# Side-chain swaps in a minibinder against the toxin MazF

The target was the toxin MazF, from Pseudomonadota: MRRGDLVSLPLATVDGAPRLALVIQSDLFAAHPSVTILPVTHEVRNTPLFRVPVNPGERNGLDKPCEVMADKAQTVARSTVGDLLGHLAEEDMLAVSRALAVFLGVV

The starting design was a 76-residue minibinder: DEFLRKLREIFLKYKNDEEAKEFFEGVVNSYKYLVEENGGESAEVIKSFIDIFRKHVSLKFGPNEAFAKELFKLAQ

Predicted starting complex, target first:
Amino acid sequence: MRRGDLVSLPLATVDGAPRLALVIQSDLFAAHPSVTILPVTHEVRNTPLFRVPVNPGERNGLDKPCEVMADKAQTVARSTVGDLLGHLAEEDMLAVSRALAVFLGVV
Amino acid sequence: DEFLRKLREIFLKYKNDEEAKEFFEGVVNSYKYLVEENGGESAEVIKSFIDIFRKHVSLKFGPNEAFAKELFKLAQ
Repeated sequence: MRRGDLVSLPLATVDGAPRLALVIQSDLFAAHPSVTILPVTHEVRNTPLFRVPVNPGERNGLDKPCEVMADKAQTVARSTVGDLLGHLAEEDMLAVSRALAVFLGVV
Repeated sequence: DEFLRKLREIFLKYKNDEEAKEFFEGVVNSYKYLVEENGGESAEVIKSFIDIFRKHVSLKFGPNEAFAKELFKLAQ
């Protein structure tokens, strides 16, 4: 499990389907018993200053456009993380990192 | 809504640039979202959005890009 992995959260369901989540935790903390993620939604709002749009790509496991919710960071137990669905391209992770840095006040 | 008016003036200079058009639409939608979540426009909400916008511009564009310089002036 690495930063940029798109994973399922089977215990945090929405309408009976597992939630999608993006791992934003540094790889330096890969052995940590918890993982910090951003929720991923298929509800397209087009508010890129708060939710980062990501389109389907070769390795990201997405089949339709989605948005990464840079304003909704959550920390969950590593044991609750389900399947690895894919990995975001570096360009998309850069966009996510920018929005997250603004939201968290680290820039 | 002076911010939106000034933003529109900048984007009219770049209306044939598809990337600038897409960015403009995203900014407008983000502004409307923040206003709606706060129950309307206020000086505090407008200032908050301008500060958020300025940070996004500074991170997305280089400080020497002409388009970014126009956007930074608006965020002053």

The site on MazF combined a loop running from R45 to F50, the helical residues R98, A99 and V102, and the terminal V107. The binder met it with two helices. From helix 2, S30 lay against the target's T47, L49 and F50 and hydrogen-bonded to the L49 backbone. Binder Y33 rested on target R45, T47 and F50 and hydrogen-bonded to R45, while binder L34 also touched F50.

From helix 3, binder F49 and I52 covered the target's L49, with I52 reaching F50 too. Binder H56 hydrogen-bonded to the backbone of target L49 and sat against L49, A99 and V102. Binder K55 lay along target V102 and V107, bonding to the V107 backbone. Binder L59 touched target R98 and V107, and binder K60 placed its positive charge near that of R98.

All structures and binding outcomes here were computed, and none was measured. Each design was made by swapping binder residues in the current lead, initially the starting design, and was compared with that lead.

## 1. L59T

With L59T, predicted affinity held about steady. The leucine on helix 3 had touched the target's R98 and V107, whereas the shorter, more polar threonine reached only R98. The contact with V107 from this position therefore seemed dispensable. The swap was not kept.

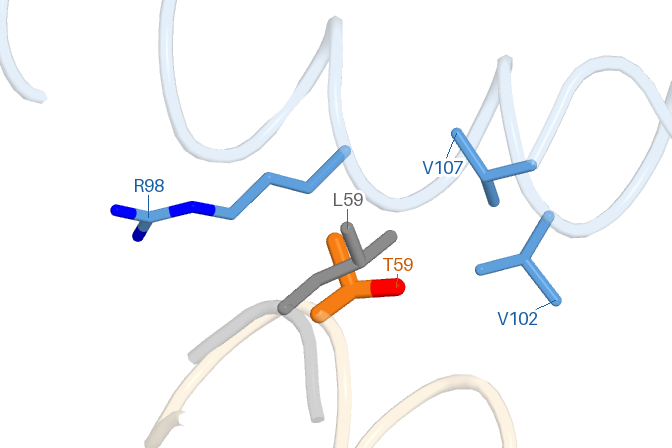
L59T beside target R98, V102 and V107, with the old side chain gray, the new one orange and target residues blue. Dashes in these pictures mark polar contacts in a single prediction; a bond that most other predictions lack is treated as absent in the text.

## 2. G26A+L59D

The prediction for G26A+L59D was that binding went down. Binder G26 had only grazed the target's N46 and P48, and the variant could not be placed reliably, so its new contacts were unknown. Aspartate at 59 might have been expected to pair with target R98, but it also brought a charge close to the nonpolar V107. Alanine may equally have crowded the loop, and the two effects could not be separated.

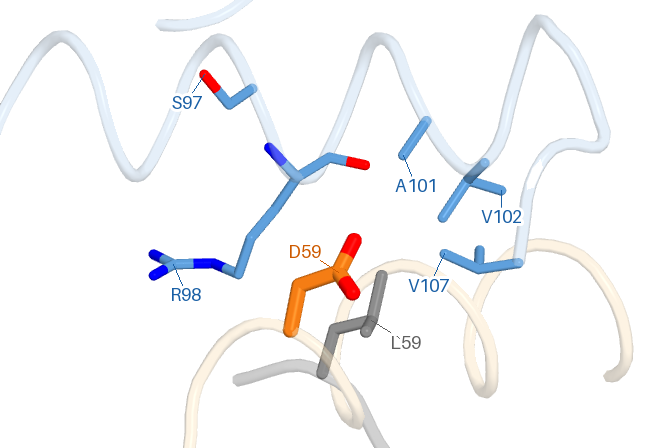
L59D, with the variant laid onto the earlier design's pose, near target S97, R98, A101, V102 and V107.

## 3. V27W

In predicted binding, V27W was a step back from the current lead. The valine on helix 2 had made no consistent contact with MazF, and the tryptophan variant had no dependable bound arrangement. A large indole may have disturbed the binder's own packing or got in the way of the nearby target loop.

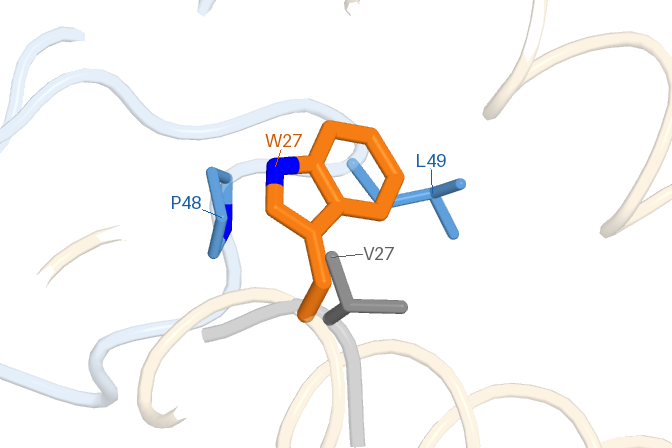
V27W with target P48 and L49.

## 4. F49L+L59R

Introducing F49L+L59R lowered predicted binding sharply, and no convincing complex emerged. The binder's F49 had covered the target's L49, and leucine offered less surface for that job. Arginine at 59 replaced a nonpolar contact with a positive charge near target R98 and binder K60. Either thinner packing or repulsion could have been responsible.

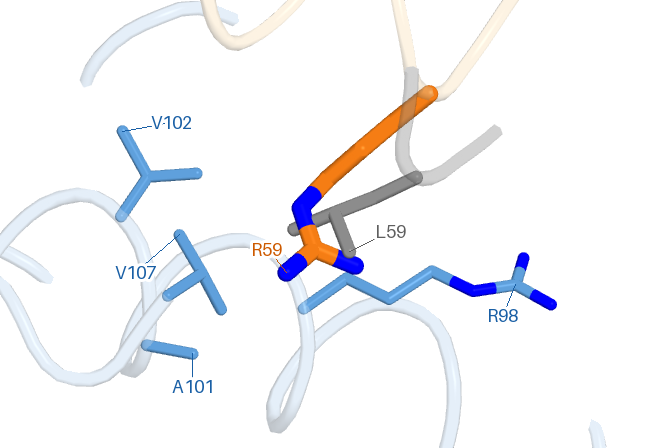
L59R with target R98, A101, V102 and V107.

## 5. E22R+F23Y

As a result of E22R+F23Y, predicted affinity increased. Neither helix 2 position touched MazF consistently before or after, so the contacts did not explain the gain. Reversing a charge and adding a hydroxyl might have changed how the helix sat within the binder, though neither swap was tested alone. Both were carried forward, and this design became the current lead.

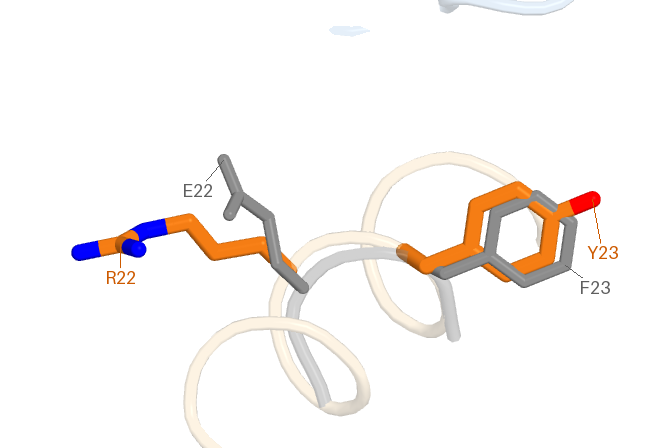
E22R and F23Y, with no target residue close enough to be drawn.

## 6. S30I+H56E

For S30I+H56E, the computed verdict was a steep fall in binding. Binder S30 and H56 had each hydrogen-bonded to the backbone of target L49, holding the loop from separate helices. The variant gave no trustworthy pose. Isoleucine has no hydroxyl, and glutamate would have set a charge among the target's L49, A99 and V102, so both swaps plausibly undermined the centre of the interface.

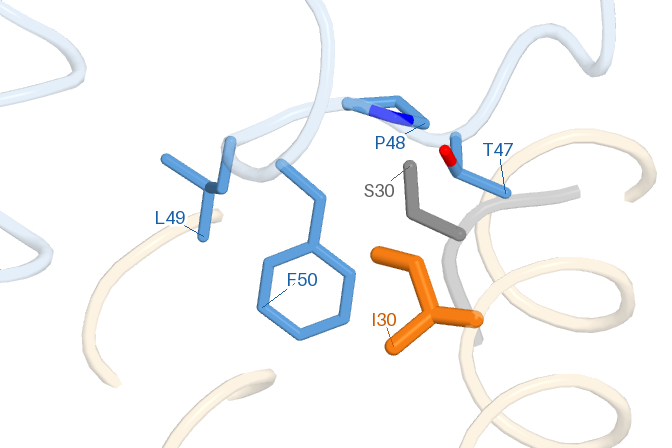
S30I with target T47, P48, L49 and F50.

## 7. F61K

In terms of predicted binding, F61K was neither a gain nor a loss against the current lead. Position 61 on helix 3 made no lasting contact with MazF as either phenylalanine or lysine. The neighbouring binder K60 came to rest against target R98, without evident benefit. The swap was not retained.

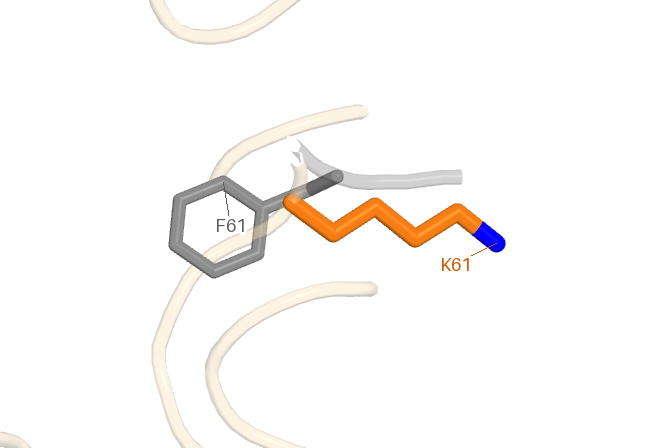
F61K, with no target residue near enough to be drawn.

## 8. F49R+K60M

Introducing F49R+K60M cut predicted binding heavily and left the binder's placement uncertain. Methionine removed the like charge that binder K60 had held near target R98, which in principle should have helped. Arginine, however, replaced the aromatic ring covering target L49 with a charged group. That was the likelier culprit on chemical grounds, but both designs that changed binder F49 had carried a second swap.

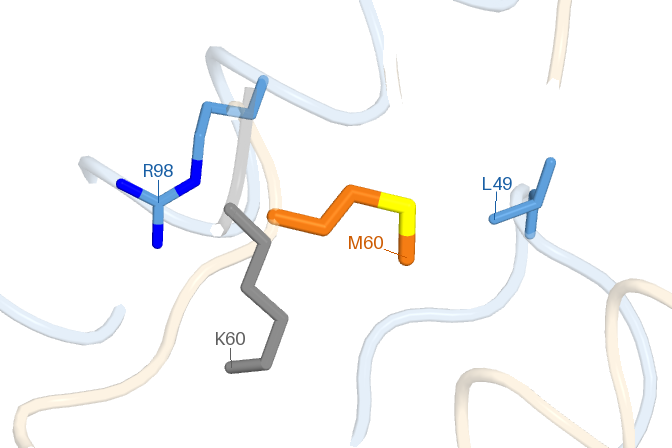
K60M with target L49 and R98.

## 9. S30L+Y33W

With S30L+Y33W, predicted affinity dropped a long way, and the complex could not be modelled with confidence. Binder S30 and Y33 had together held the target loop, bonding to the L49 backbone and to R45 and sharing T47 and F50. The swaps removed both hydroxyls and enlarged both side chains. Lost hydrogen bonds and crowding were each reasonable explanations.

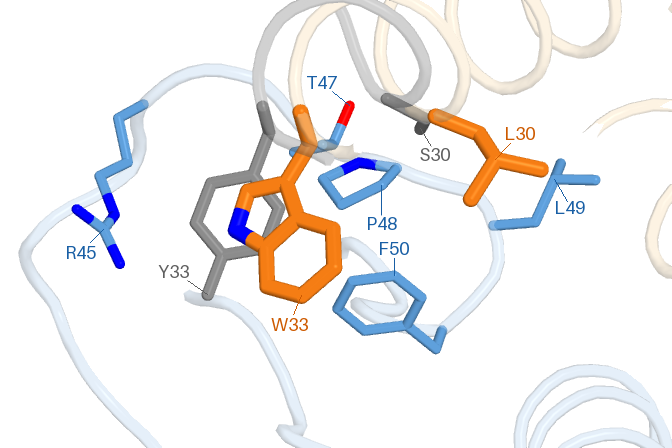
S30L and Y33W with target R45, T47, P48, L49 and F50.

## 10. E65R

The call for E65R was that predicted binding was down. This helix 4 position had no regular contact with the target in either form, yet binder K55 stopped lying against target V107. The charge reversal may have shifted helix 3 indirectly, although the contacts showed no clear route for that.

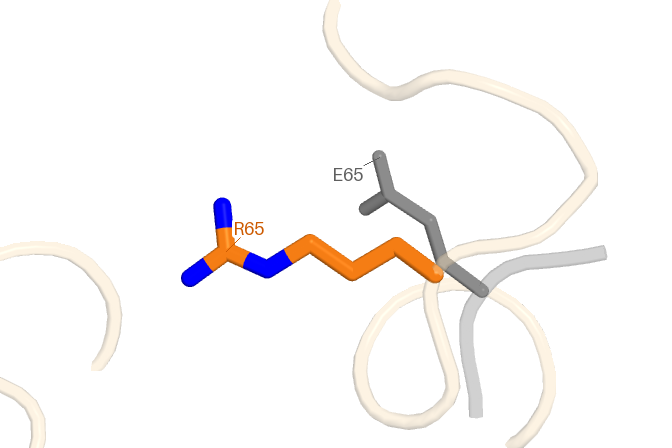
E65R, with no target residue close enough to be drawn.

## 11. N29L+K55L

In modelled binding, N29L+K55L was a large step backward from the current lead. There, binder N29 hydrogen-bonded to the backbone of target N46, and binder K55 to that of V107. The leucines still touched those residues, with L55 also keeping V102, but their side chains could form neither bond. Binder K60 again settled against target R98. Nonpolar contact was apparently no substitute for these polar links, though their individual worth remained unknown.

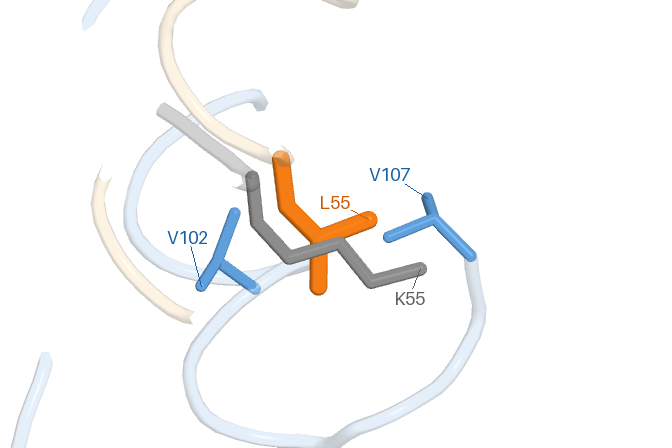
K55L with target V102 and V107.

## 12. S30W

Introducing S30W greatly weakened predicted binding, and no reliable pose was found. This design isolated position 30, showing that a change there was enough to do serious damage. The serine had fitted against target T47, L49 and F50 while bonding to the L49 backbone, and tryptophan was probably far too large for that space.

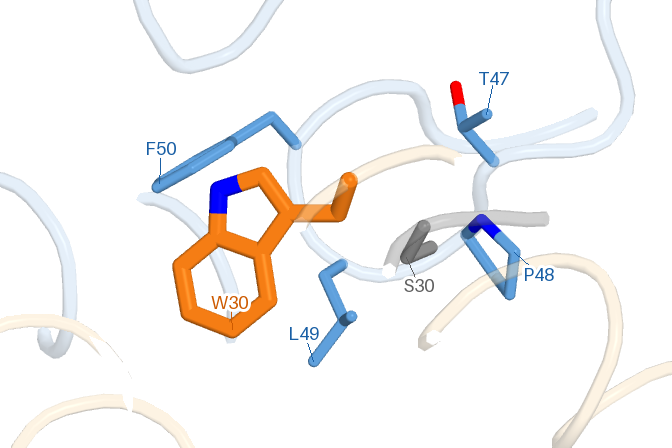
S30W with target T47, P48, L49 and F50.

## 13. A20G

As a result of A20G, predicted affinity rose substantially. Neither residue at this helix 2 position made steady contact with MazF. The only new contact was binder K60 lying against target R98, which had also appeared in designs 7 and 11 without a gain and so was a poor explanation. Glycine usually destabilises a helix, but here losing the methyl may have let the binder settle differently. A20G joined E22R+F23Y in the current lead.

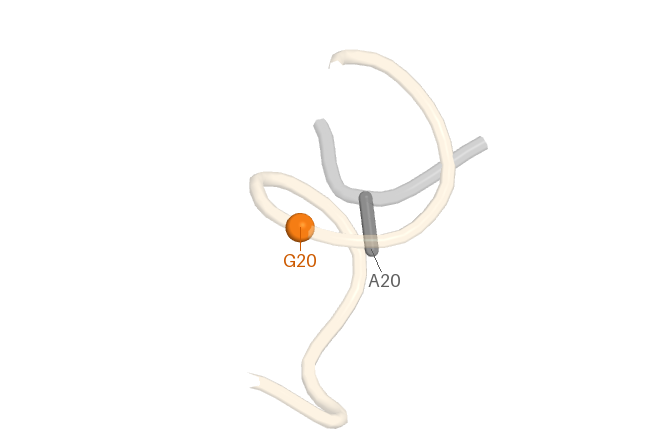
A20G, with no target residue near enough to be drawn.

## 14. L59F

The prediction for L59F was that binding fell sharply. Phenylalanine kept the leucine's contacts with target R98 and V107 and added V102, while binder F53 came against target L49. However, binder Y33 lost its hydrogen bond to target R45, and binder K60 moved away from R98. The ring seemed to have won local contact by shifting the binder's overall seating, in contrast to the smaller threonine tolerated earlier.

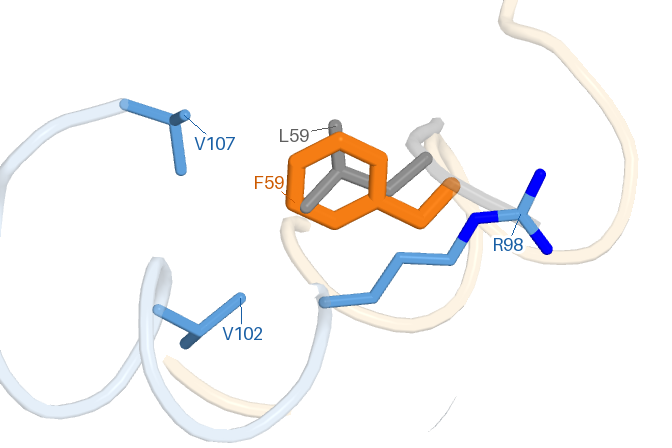
L59F with target R98, V102 and V107.

## 15. S30T

In predicted binding, S30T fell far behind the current lead. Threonine preserved the hydrogen bond to the backbone of target L49 and the contact with F50, but leaned on P48 in place of T47 and L49. Binder N29 moved its hydrogen bond from the backbone of target N46 to that of T47 and now rested on N46. Binder Y23 reached target L49, while Y33 let go of R45 altogether.

One extra methyl had apparently rearranged the grip on the whole loop. Together with the larger residues tried here, this suggested that a hydroxyl was not sufficient and that serine's small size mattered.

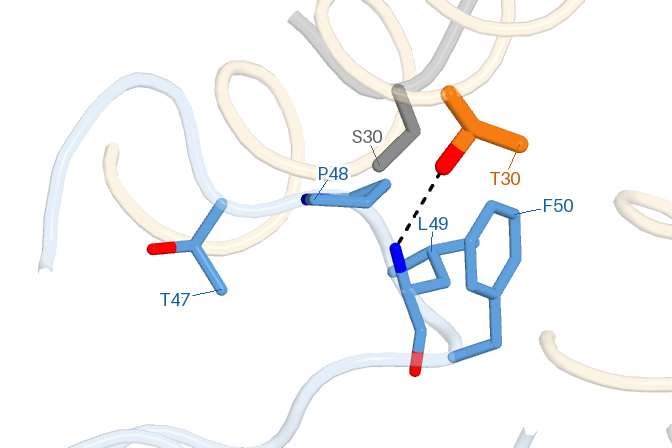
S30T with target T47, P48, L49 and F50.

## 16. L59F+E65R

Introducing L59F+E65R reduced predicted binding severely. Binder F59 again touched target R98, V102 and V107, F53 again met target L49, and R65 stayed clear of MazF. Binder K55 no longer lay against target V107, as with E65R alone, and K60 left R98, as with L59F alone. Binder Y33 kept its bond to target R45 this time, so losing that bond could not be the whole reason phenylalanine fared badly.

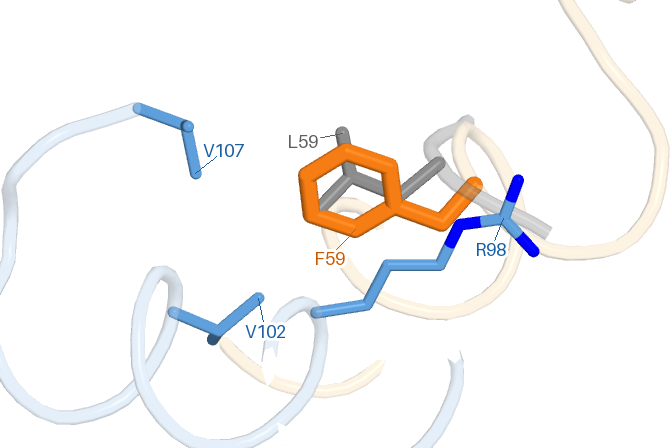
L59F with target R98, V102 and V107.

## 17. V27I+K47R

With V27I+K47R, predicted affinity decreased. Isoleucine just brushed target P48, where the valine had made no regular contact, and the binder's position 47 on helix 3 stayed off the target. Farther along that helix, K55 lost its hydrogen bond to the backbone of target V107. Added bulk at 27 might have nudged the binder, as suspected for tryptophan, but this design alone could not assign the loss.

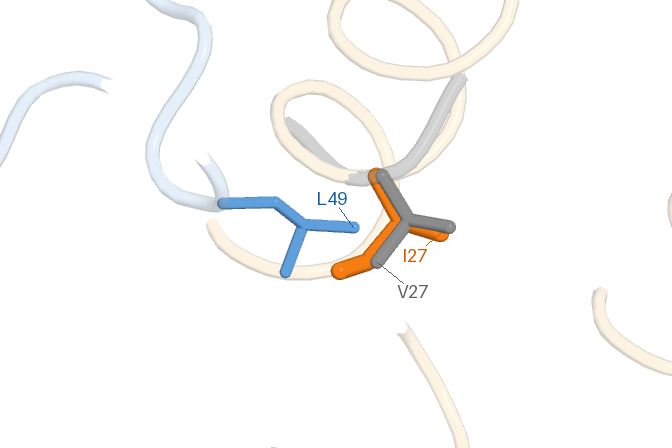
V27I with target L49.

## 18. F53V+L59F

The computed result for F53V+L59F was that binding went down. Binder position 53 only skimmed target L49 before and after, while F59 again spanned target R98, V102 and V107. Binder Y33 lost its bond to target R45 and its contact with T47, and K60's charge moved away from R98. The predicted loss was milder than for L59F alone, perhaps because valine gave the binder some room to accommodate the ring.

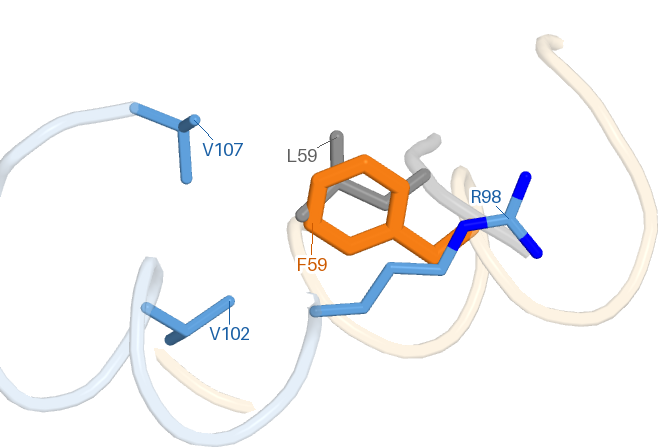
L59F with target R98, V102 and V107.

## 19. K47R

In terms of predicted binding, K47R was level with the current lead and was not kept. The swap preserved the positive charge, and neither side chain engaged MazF consistently. This pointed to V27I as the likelier source of the loss in design 17.

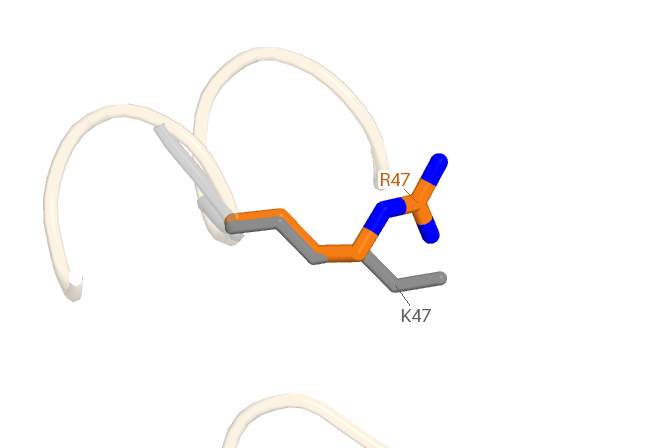
K47R, with no target residue close enough to be drawn.

## The final design and what MazF favored

The best design overall was design 13, carrying A20G+E22R+F23Y, and it had this sequence: DEFLRKLREIFLKYKNDEEGKRYFEGVVNSYKYLVEENGGESAEVIKSFIDIFRKHVSLKFGPNEAFAKELFKLAQ

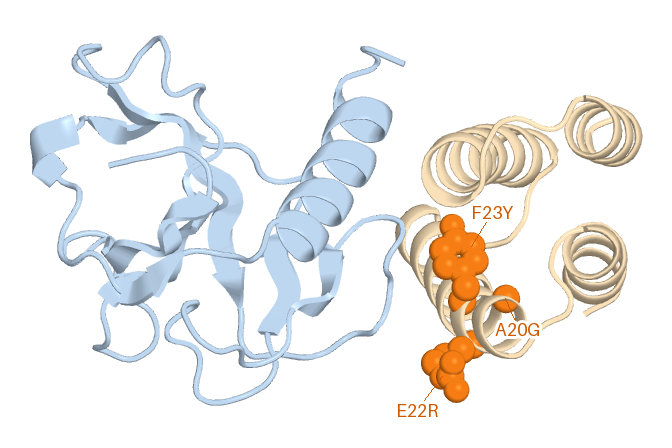
The whole final complex, with the target pale blue, the binder pale orange and the side chains that differ from the start as orange spheres.

Its interface was modelled with confidence, and its predicted binding was far better than that of the starting design. All three retained swaps lay on helix 2 without steady target contact, so their benefit was presumably indirect.

The predictions favored a close, partly polar fit to the target's R45 to F50 loop. The clearest requirement was a small serine at binder position 30, bonded to the backbone of target L49, since even threonine was costly. Around it, the favored design kept Y33 against target R45, and N29, H56 and K55 bonded to the backbones of target N46, L49 and V107 respectively, although these were only changed in pairs. Nonpolar binder residues L34, F49 and I52 covered the target's L49 and F50, with L34 and I52 never varied. Beside target R98, binder position 59 suited a modest, uncharged side chain such as leucine or threonine.

The predictions argued against extra bulk at binder positions 27 and 30, a phenylalanine at 59, and arginine at 65. More tentatively, they also disfavored charges at 49, 56 or 59 and trading backbone hydrogen bonds for purely nonpolar contact.